Researcher: The target is a limonene-1,2-epoxide hydrolase family protein from Nocardioides, or possibly one domain of it: MTDSTVVVRDFLSLLENGRAAEAVEMLTPDAQWRNTGLPTLRGRRMRRVLLDLERRHIRFRADMHHLAADGDVVLTDRTDFLRIGRWEASFWVCGTFHVRAGRIELWDDHYAMGNVLAGSLVGLAKMVTRR

The starting design is a 75-residue minibinder: GITYFMLLALYASKLFRKRIPPSTPKSRILLEDLEDVAKILDGVDEDLSDDMKKFFEGQAEILYKAFMEVVRANN

Modelled complex:
Amino acid sequence: MTDSTVVVRDFLSLLENGRAAEAVEMLTPDAQWRNTGLPTLRGRRMRRVLLDLERRHIRFRADMHHLAADGDVVLTDRTDFLRIGRWEASFWVCGTFHVRAGRIELWDDHYAMGNVLAGSLVGLAKMVTRR
Amino acid sequence: GITYFMLLALYASKLFRKRIPPSTPKSRILLEDLEDVAKILDGVDEDLSDDMKKFFEGQAEILYKAFMEVVRANN
């Protein structure tokens, strides 16, 4: 197991376990957060969003299906779960991380936008039907 | 995917607040849970192109219609 895969696994685990303050310390100062179709969040803004998710009780979890490294580039194949109150959406994500000197400098998530919408719709239906 | 879902939630919050009266218990709970989403995004939605803003408005419309169908089916 390479140090880079441990860095990524630890980072996502910290976010999942309500330790966002520790997670943001694993980022380089100018880390970039990319999401398909959206503007890149950088540095202070990336850190603020991550901290605010936890502060506002938005819960994140990732089921890691596959995790592999090519040097300092880590490829992940995940199902992500996001919960706002009683509304939980899940969707498949392939994400690439770049690690430099033990810190994350890039988090680049790729997903089908239709899958995020579908997961959100399923989450709404479950919330309404008490599932 | 996190930022995408959060923007979807933001646009859904705006649309639902305009169209759904608070008399429905499930809608009230959802609206309360969504109240803080805009605070997290603090201007990220303003960085979207006009085309992307319209896209998310359309996505929120889909969520609204599905929500109302499920609510109606469960009354």

What is the site like?

Modeller: It is largely hydrophobic. The target's strands supply W33, L82, I84, W87 and F91, its loops L38 and Y111, and its helices a run of nonpolar residues from M113 to V128. The binder's first helix lies against all three parts, with its second and third helices adding contacts alongside. These structures and outcomes are all model predictions, and experiments might show something different.

Researcher: The starting design is the current lead, then. Its A9, in the first helix, touches the target's W87. What does A9K do?

Modeller: Predicted affinity is essentially unchanged. Lysine reaches the target's I84 as well as W87, perhaps using its carbon chain as a nonpolar surface, but the edit is not kept.

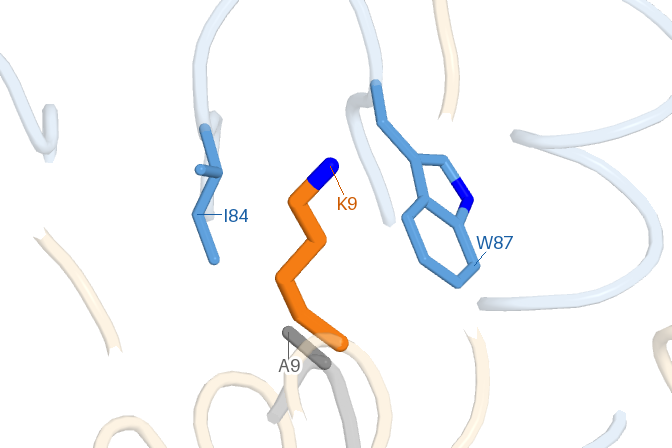
A9K beside the target's I84 and W87, with the old side chain gray, the new one orange and target residues blue. Dashes in these pictures mark polar contacts in a single prediction; some don't hold up in repeat predictions, and the text doesn't count them.

Researcher: What about L8P with F67Y? L8 rests on the target's L117, and F67, in the third helix, on its L124 and V128.

Modeller: That mutant is strongly disfavored by the calculation. Y67 retains both partners, while P8 has no lasting target contact. Proline lacks the amide hydrogen a helix needs and probably disrupts this one, though the added hydroxyl could also contribute.

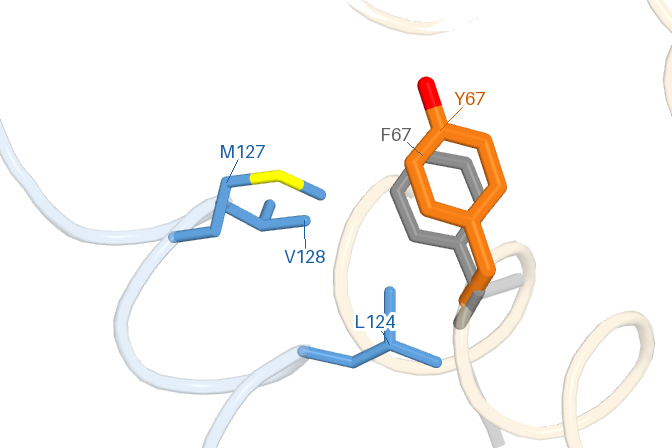
F67Y with the target's L124, M127 and V128.

Researcher: G1's backbone hydrogen-bonds to the target's N35 and D109, and V70 touches its A125 and V128. How do G1K and V70L fare?

Modeller: Predicted affinity falls. L70 keeps the same partners. K1 forms a salt bridge with the target's D80 but loses the D109 bond. Burying lysine beside the target's F91 and V93 may cost more than the bridge repays, although neither edit is isolated.

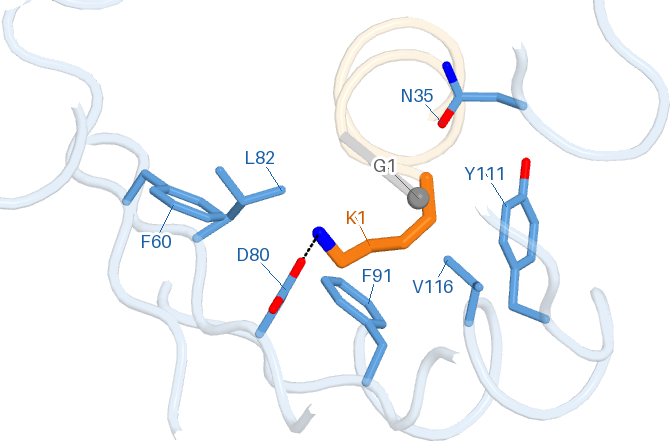
G1K among target residues including N35, D80, F91 and Y111.

Researcher: D47, in a binder loop, touches the target's P39 and forms a salt bridge with its R45. And with D47S?

Modeller: The calculation has no real preference. Serine loses the bridge and only grazes P39, so that charge pair seems dispensable.

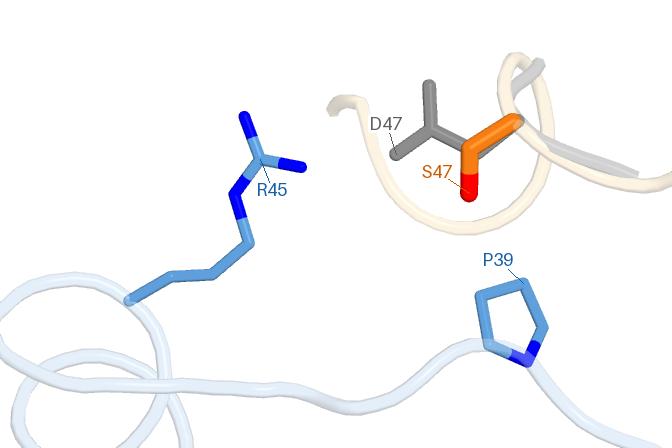
D47S near the target's P39 and R45.

Researcher: F5 sits among the target's L82, I84, W87, A89, F91 and S120. What happens with F5L?

Modeller: It is a poorer predicted binder. Leucine picks up the target's V116 but loses I84 and S120. The pocket probably suits a broad aromatic ring better than a smaller, branched chain.

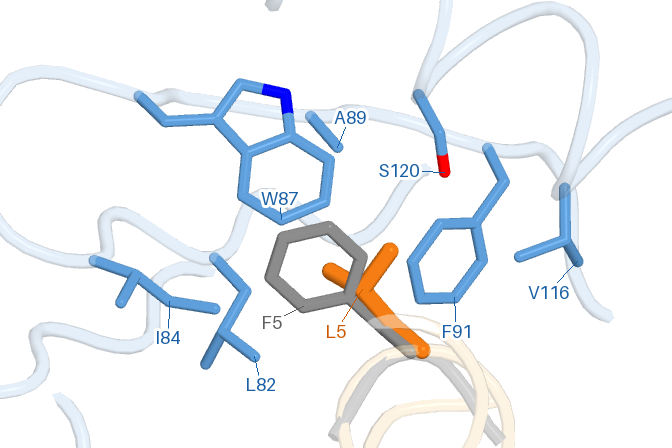
F5L with target residues including L82, I84, W87 and F91.

Researcher: Take F56Y and L63F in the third helix. F56 contacts the target's L38, and L63 its W87, L117, S120 and L121.

Modeller: Predicted affinity drops sharply. Y56 trades L38 packing for a hydrogen bond to the backbone of the target's G37. F63 gains the target's L124 but leaves L117 and S120. Either edit might spoil a close nonpolar fit.

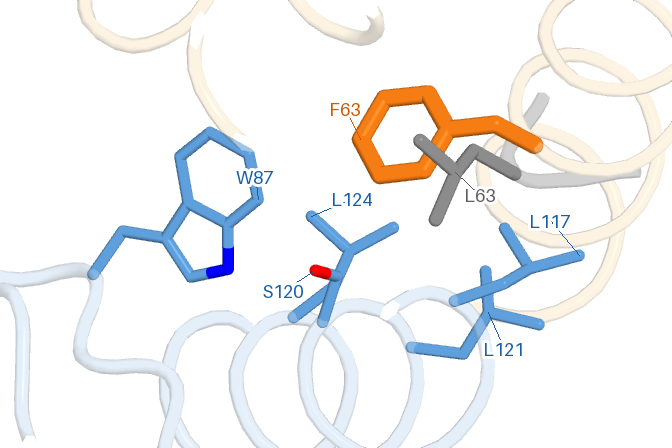
L63F with the target's W87, L117, S120, L121 and L124.

Researcher: How about L8F with L30K? L8 meets the target's L117, and L30, in the second helix, its L124 and M127.

Modeller: This is a much poorer predicted binder. F8 adds contacts with the target's W87 and S120, but K30 no longer holds onto the target. A charge facing that hydrophobic patch is a plausible cause, though crowding by F8 remains possible.

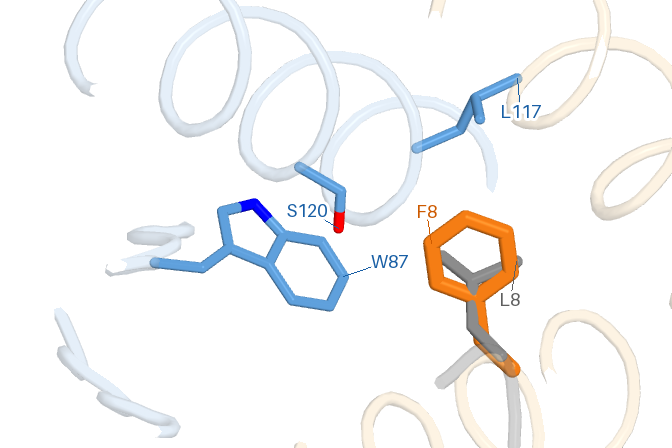
L8F with the target's W87, L117 and S120.

Researcher: Consider Y4T, L48I and A66M. Y4 lies against the target's L38, Y111, M113 and V116, L48 touches its P39, and A66 just brushes its L121.

Modeller: Predicted affinity holds about level. T4 loses L38 but hydrogen-bonds to Y111, I48 stays on P39, and M66 spreads over the target's L121, L124 and A125. Gains and losses may cancel, and the current lead stands.

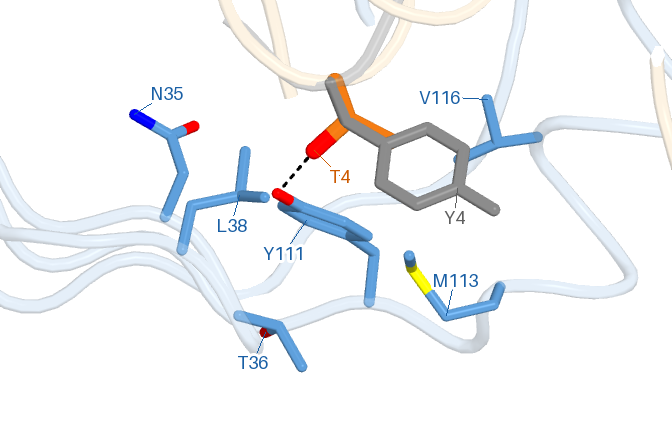
Y4T with target residues including L38, Y111, M113 and V116.

Researcher: What of F5G with D42Q? F5 fills the pocket by the target's W87 and F91, while loop residue D42 hardly reaches its R48.

Modeller: The calculation disfavors it heavily. G5 only skims the target's L82, and Q42 makes no stable contact. Glycine empties the pocket and tends to weaken helices, so it is the likelier cause, consistent with F5L.

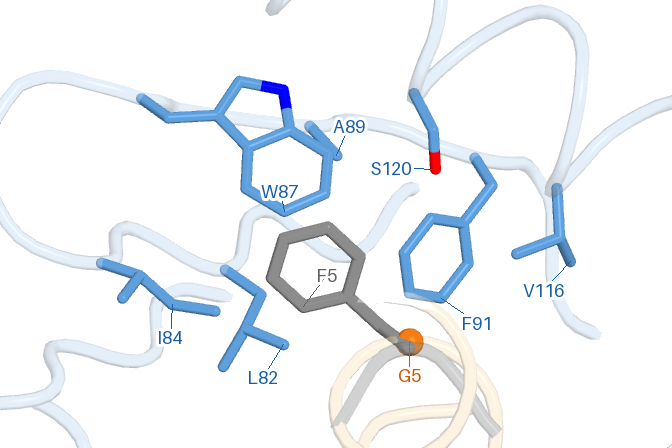
F5G with target residues including L82, I84, W87 and F91.

Researcher: And Y4R with K26Y? Y4 covers the target's patch from L38 to Y111 and M113, and K26 touches its V128 and hydrogen-bonds to that backbone.

Modeller: Predicted affinity goes down. Y26 preserves both interactions. R4 bonds to the backbone of the target's T36 but gives up L38 and M113. A charge may suit this patch poorly, though the paired edit leaves that uncertain.

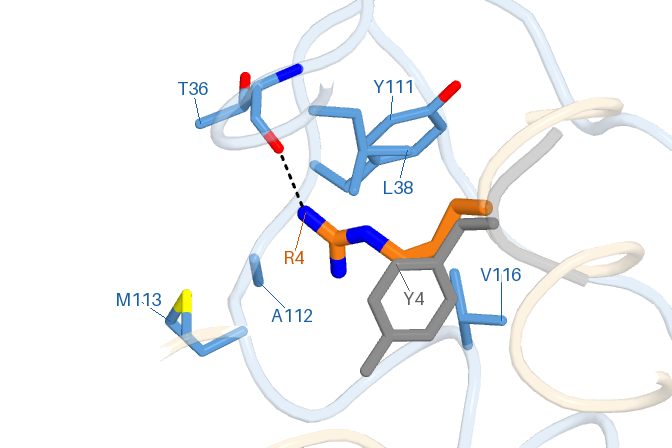
Y4R with target residues including T36, L38, Y111 and M113.

Researcher: D42 has only that faint contact with the target's R48, and Q59 rests on its L117. What do D42G and Q59M give?

Modeller: A poorer predicted binder. G42 makes a backbone hydrogen bond to the target's R45, and M59 adds its V116. The binder's G1 also switches from the target's N35 and D109 to D80 and Y111. These contacts offer no clear explanation.

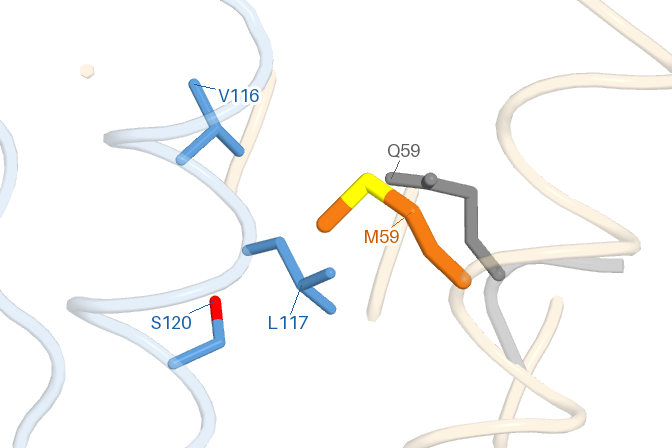
Q59M with the target's V116, L117 and S120.

Researcher: L7 touches the target's L38, and V71 its V128. How does L7Y with V71E compare?

Modeller: The two designs are about even in the calculation. Each new residue keeps its predecessor's partner, suggesting some tolerance at these positions. Neither edit is carried forward here.

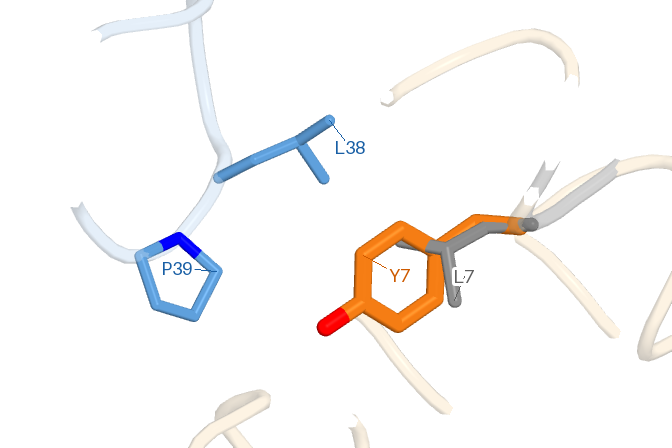
L7Y near the target's L38 and P39.

Researcher: What about L30F with V70I? L30 contacts the target's L124 and M127, and V70 its A125 and V128.

Modeller: Predicted affinity rises, and this mutant becomes the current lead. Both positions keep their partners, and F30 also reaches the target's W87. The larger ring may fill that hydrophobic corner more fully, but I70 could share the credit.

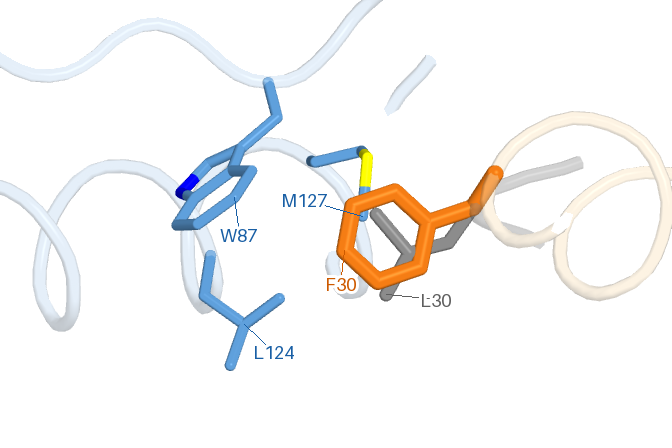
L30F with the target's W87, L124 and M127.

Researcher: In this design L7 still meets the target's L38, and K26 only grazes its R131. What follows from L7I and K26Q?

Modeller: No appreciable change in predicted affinity. I7 stays on L38, and Q26 brushes the target's R130 and R131. Neither edit alters the interface much, and neither is kept.

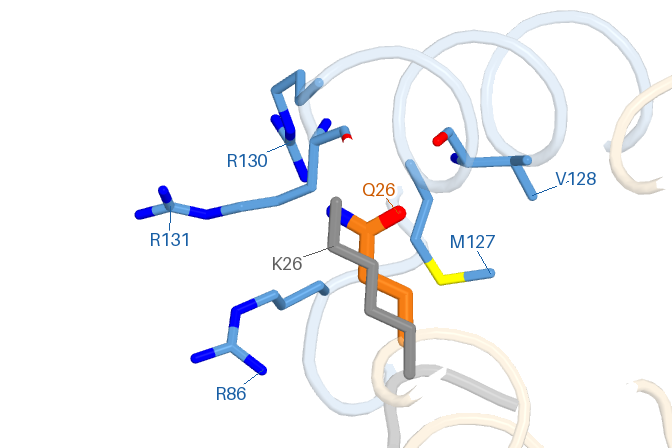
K26Q with target residues including V128, R130 and R131.

Researcher: T3 hydrogen-bonds to the target's N35 and lies against both N35 and its L38. And T3F?

Modeller: It is an equally good predicted binder, roughly, so T3 stays. The ring loses the hydrogen bond but extends to the target's L41, perhaps making up the difference.

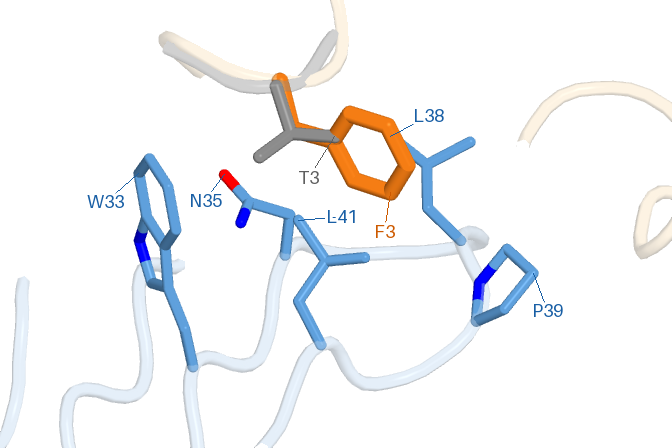
T3F with target residues including N35, L38 and L41.

Researcher: Take G1Q with F30Y. G1 bonds through its backbone to the target's N35 and D109, and F30 sits on its W87, L124 and M127.

Modeller: Predicted affinity falls steeply. Q1 keeps both bonds and adds packing on the target's F91, V93 and Y111, while Y30 retains only M127. Polar groups may be unwelcome in both places, but their effects cannot be separated.

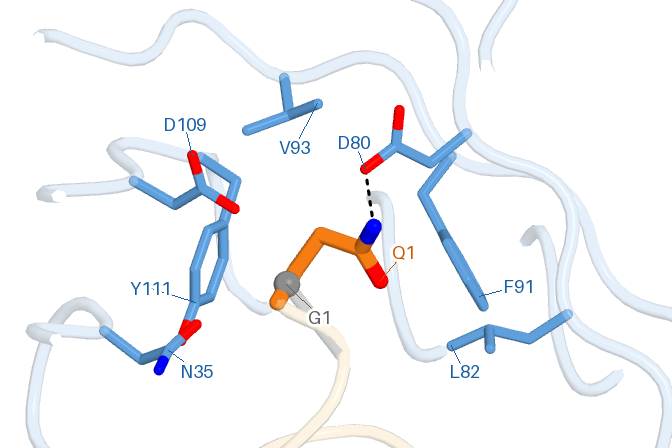
G1Q with target residues including N35, F91, D109 and Y111.

Researcher: What about G1N with L8V? G1 has those same backbone bonds, and L8 now only skims the target's L117 and S120.

Modeller: The calculation disfavors this mutant. N1 hydrogen-bonds to the target's N35 and D109, and V8 grazes its W87 and S120. The contacts explain little, though valine is a weaker helix former and position 1 may have little room.

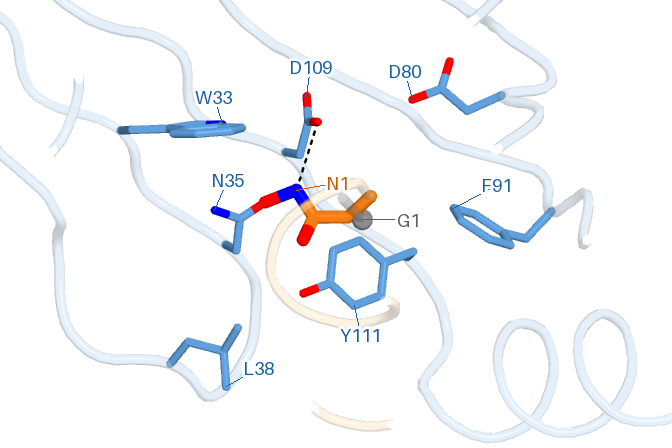
G1N with target residues including N35, D109 and Y111.

Researcher: How do Y4F, L7Y and L15V fare? Y4 contacts the target's L38, Y111, M113 and V116, L7 its L38, and L15 nothing consistently.

Modeller: The mutant is favored by the calculation, and all three edits enter the current lead. F4 and Y7 keep the same partners, and V15 stays off the target. Shedding the hydroxyl at position 4 may ease burial, but no edit can be credited alone.

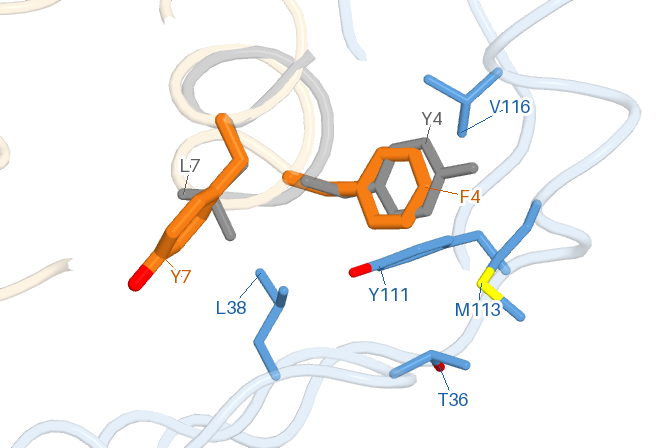
Y4F and L7Y with target residues including L38, Y111, M113 and V116.

Researcher: F16, in the first helix, has no persistent contact with the target. What does F16M do?

Modeller: It makes a better predicted binder and is kept. Methionine reaches the target's L124, and the binder shifts position, with its F5 gaining contact with the target's F91 and S120. The flexible chain may let the helices settle differently, so the benefit need not be local.

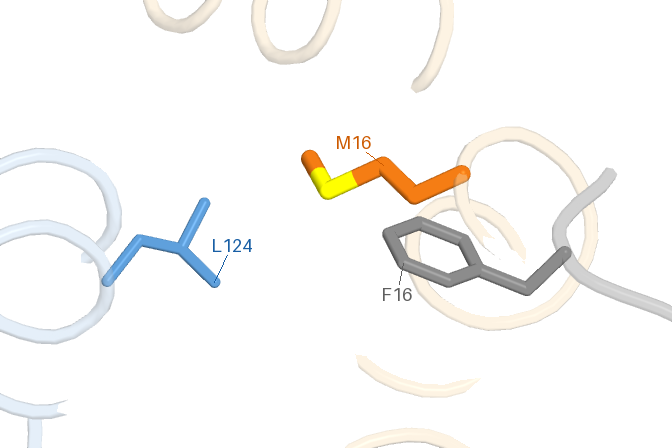
F16M beside the target's L124.

Researcher: Which design is best overall?

Modeller: That one, carrying Y4F, L7Y, L15V, F16M, L30F and V70I. Its predicted affinity is far above the starting design's, and its interface is modelled with confidence. Its sequence is: GITFFMYLALYASKVMRKRIPPSTPKSRIFLEDLEDVAKILDGVDEDLSDDMKKFFEGQAEILYKAFMEIVRANN

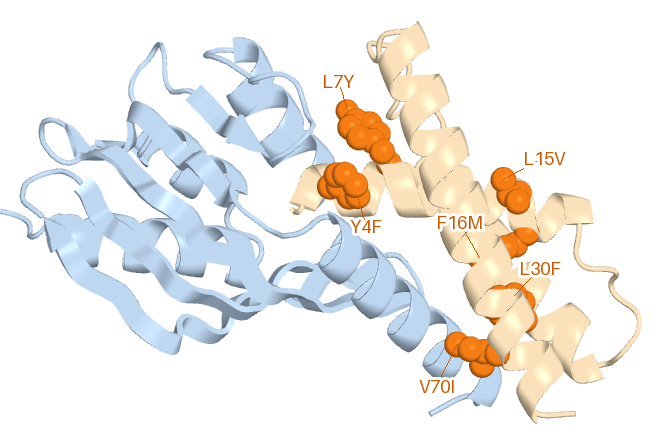
The whole final complex, with the target pale blue, the binder pale orange and side chains that differ from the start as orange spheres.

Researcher: So what does this target want from a binder?

Modeller: The predictions favor close hydrophobic packing. The clearest single-edit evidence supports phenylalanine at binder position 5, by the target's W87 and F91, and methionine at 16, against its L124. Combined edits support phenylalanine at 4, on the target's Y111 and M113, and at 30, on its L124 and M127. The binder's I2, L8, F56, L63 and F67 supply further nonpolar contact, and G1 bonds through its backbone to the target's N35. Binder positions 3, 7, 9 and 47 appear more forgiving.

The predictions argue against shrinking position 5. Less certainly, since these edits come paired with others, they disfavor replacing G1 or L8, putting a charge at 4, or placing a charge or hydroxyl at 30. An added salt bridge or hydrogen bond does not reliably raise predicted affinity here, especially when it displaces nonpolar packing.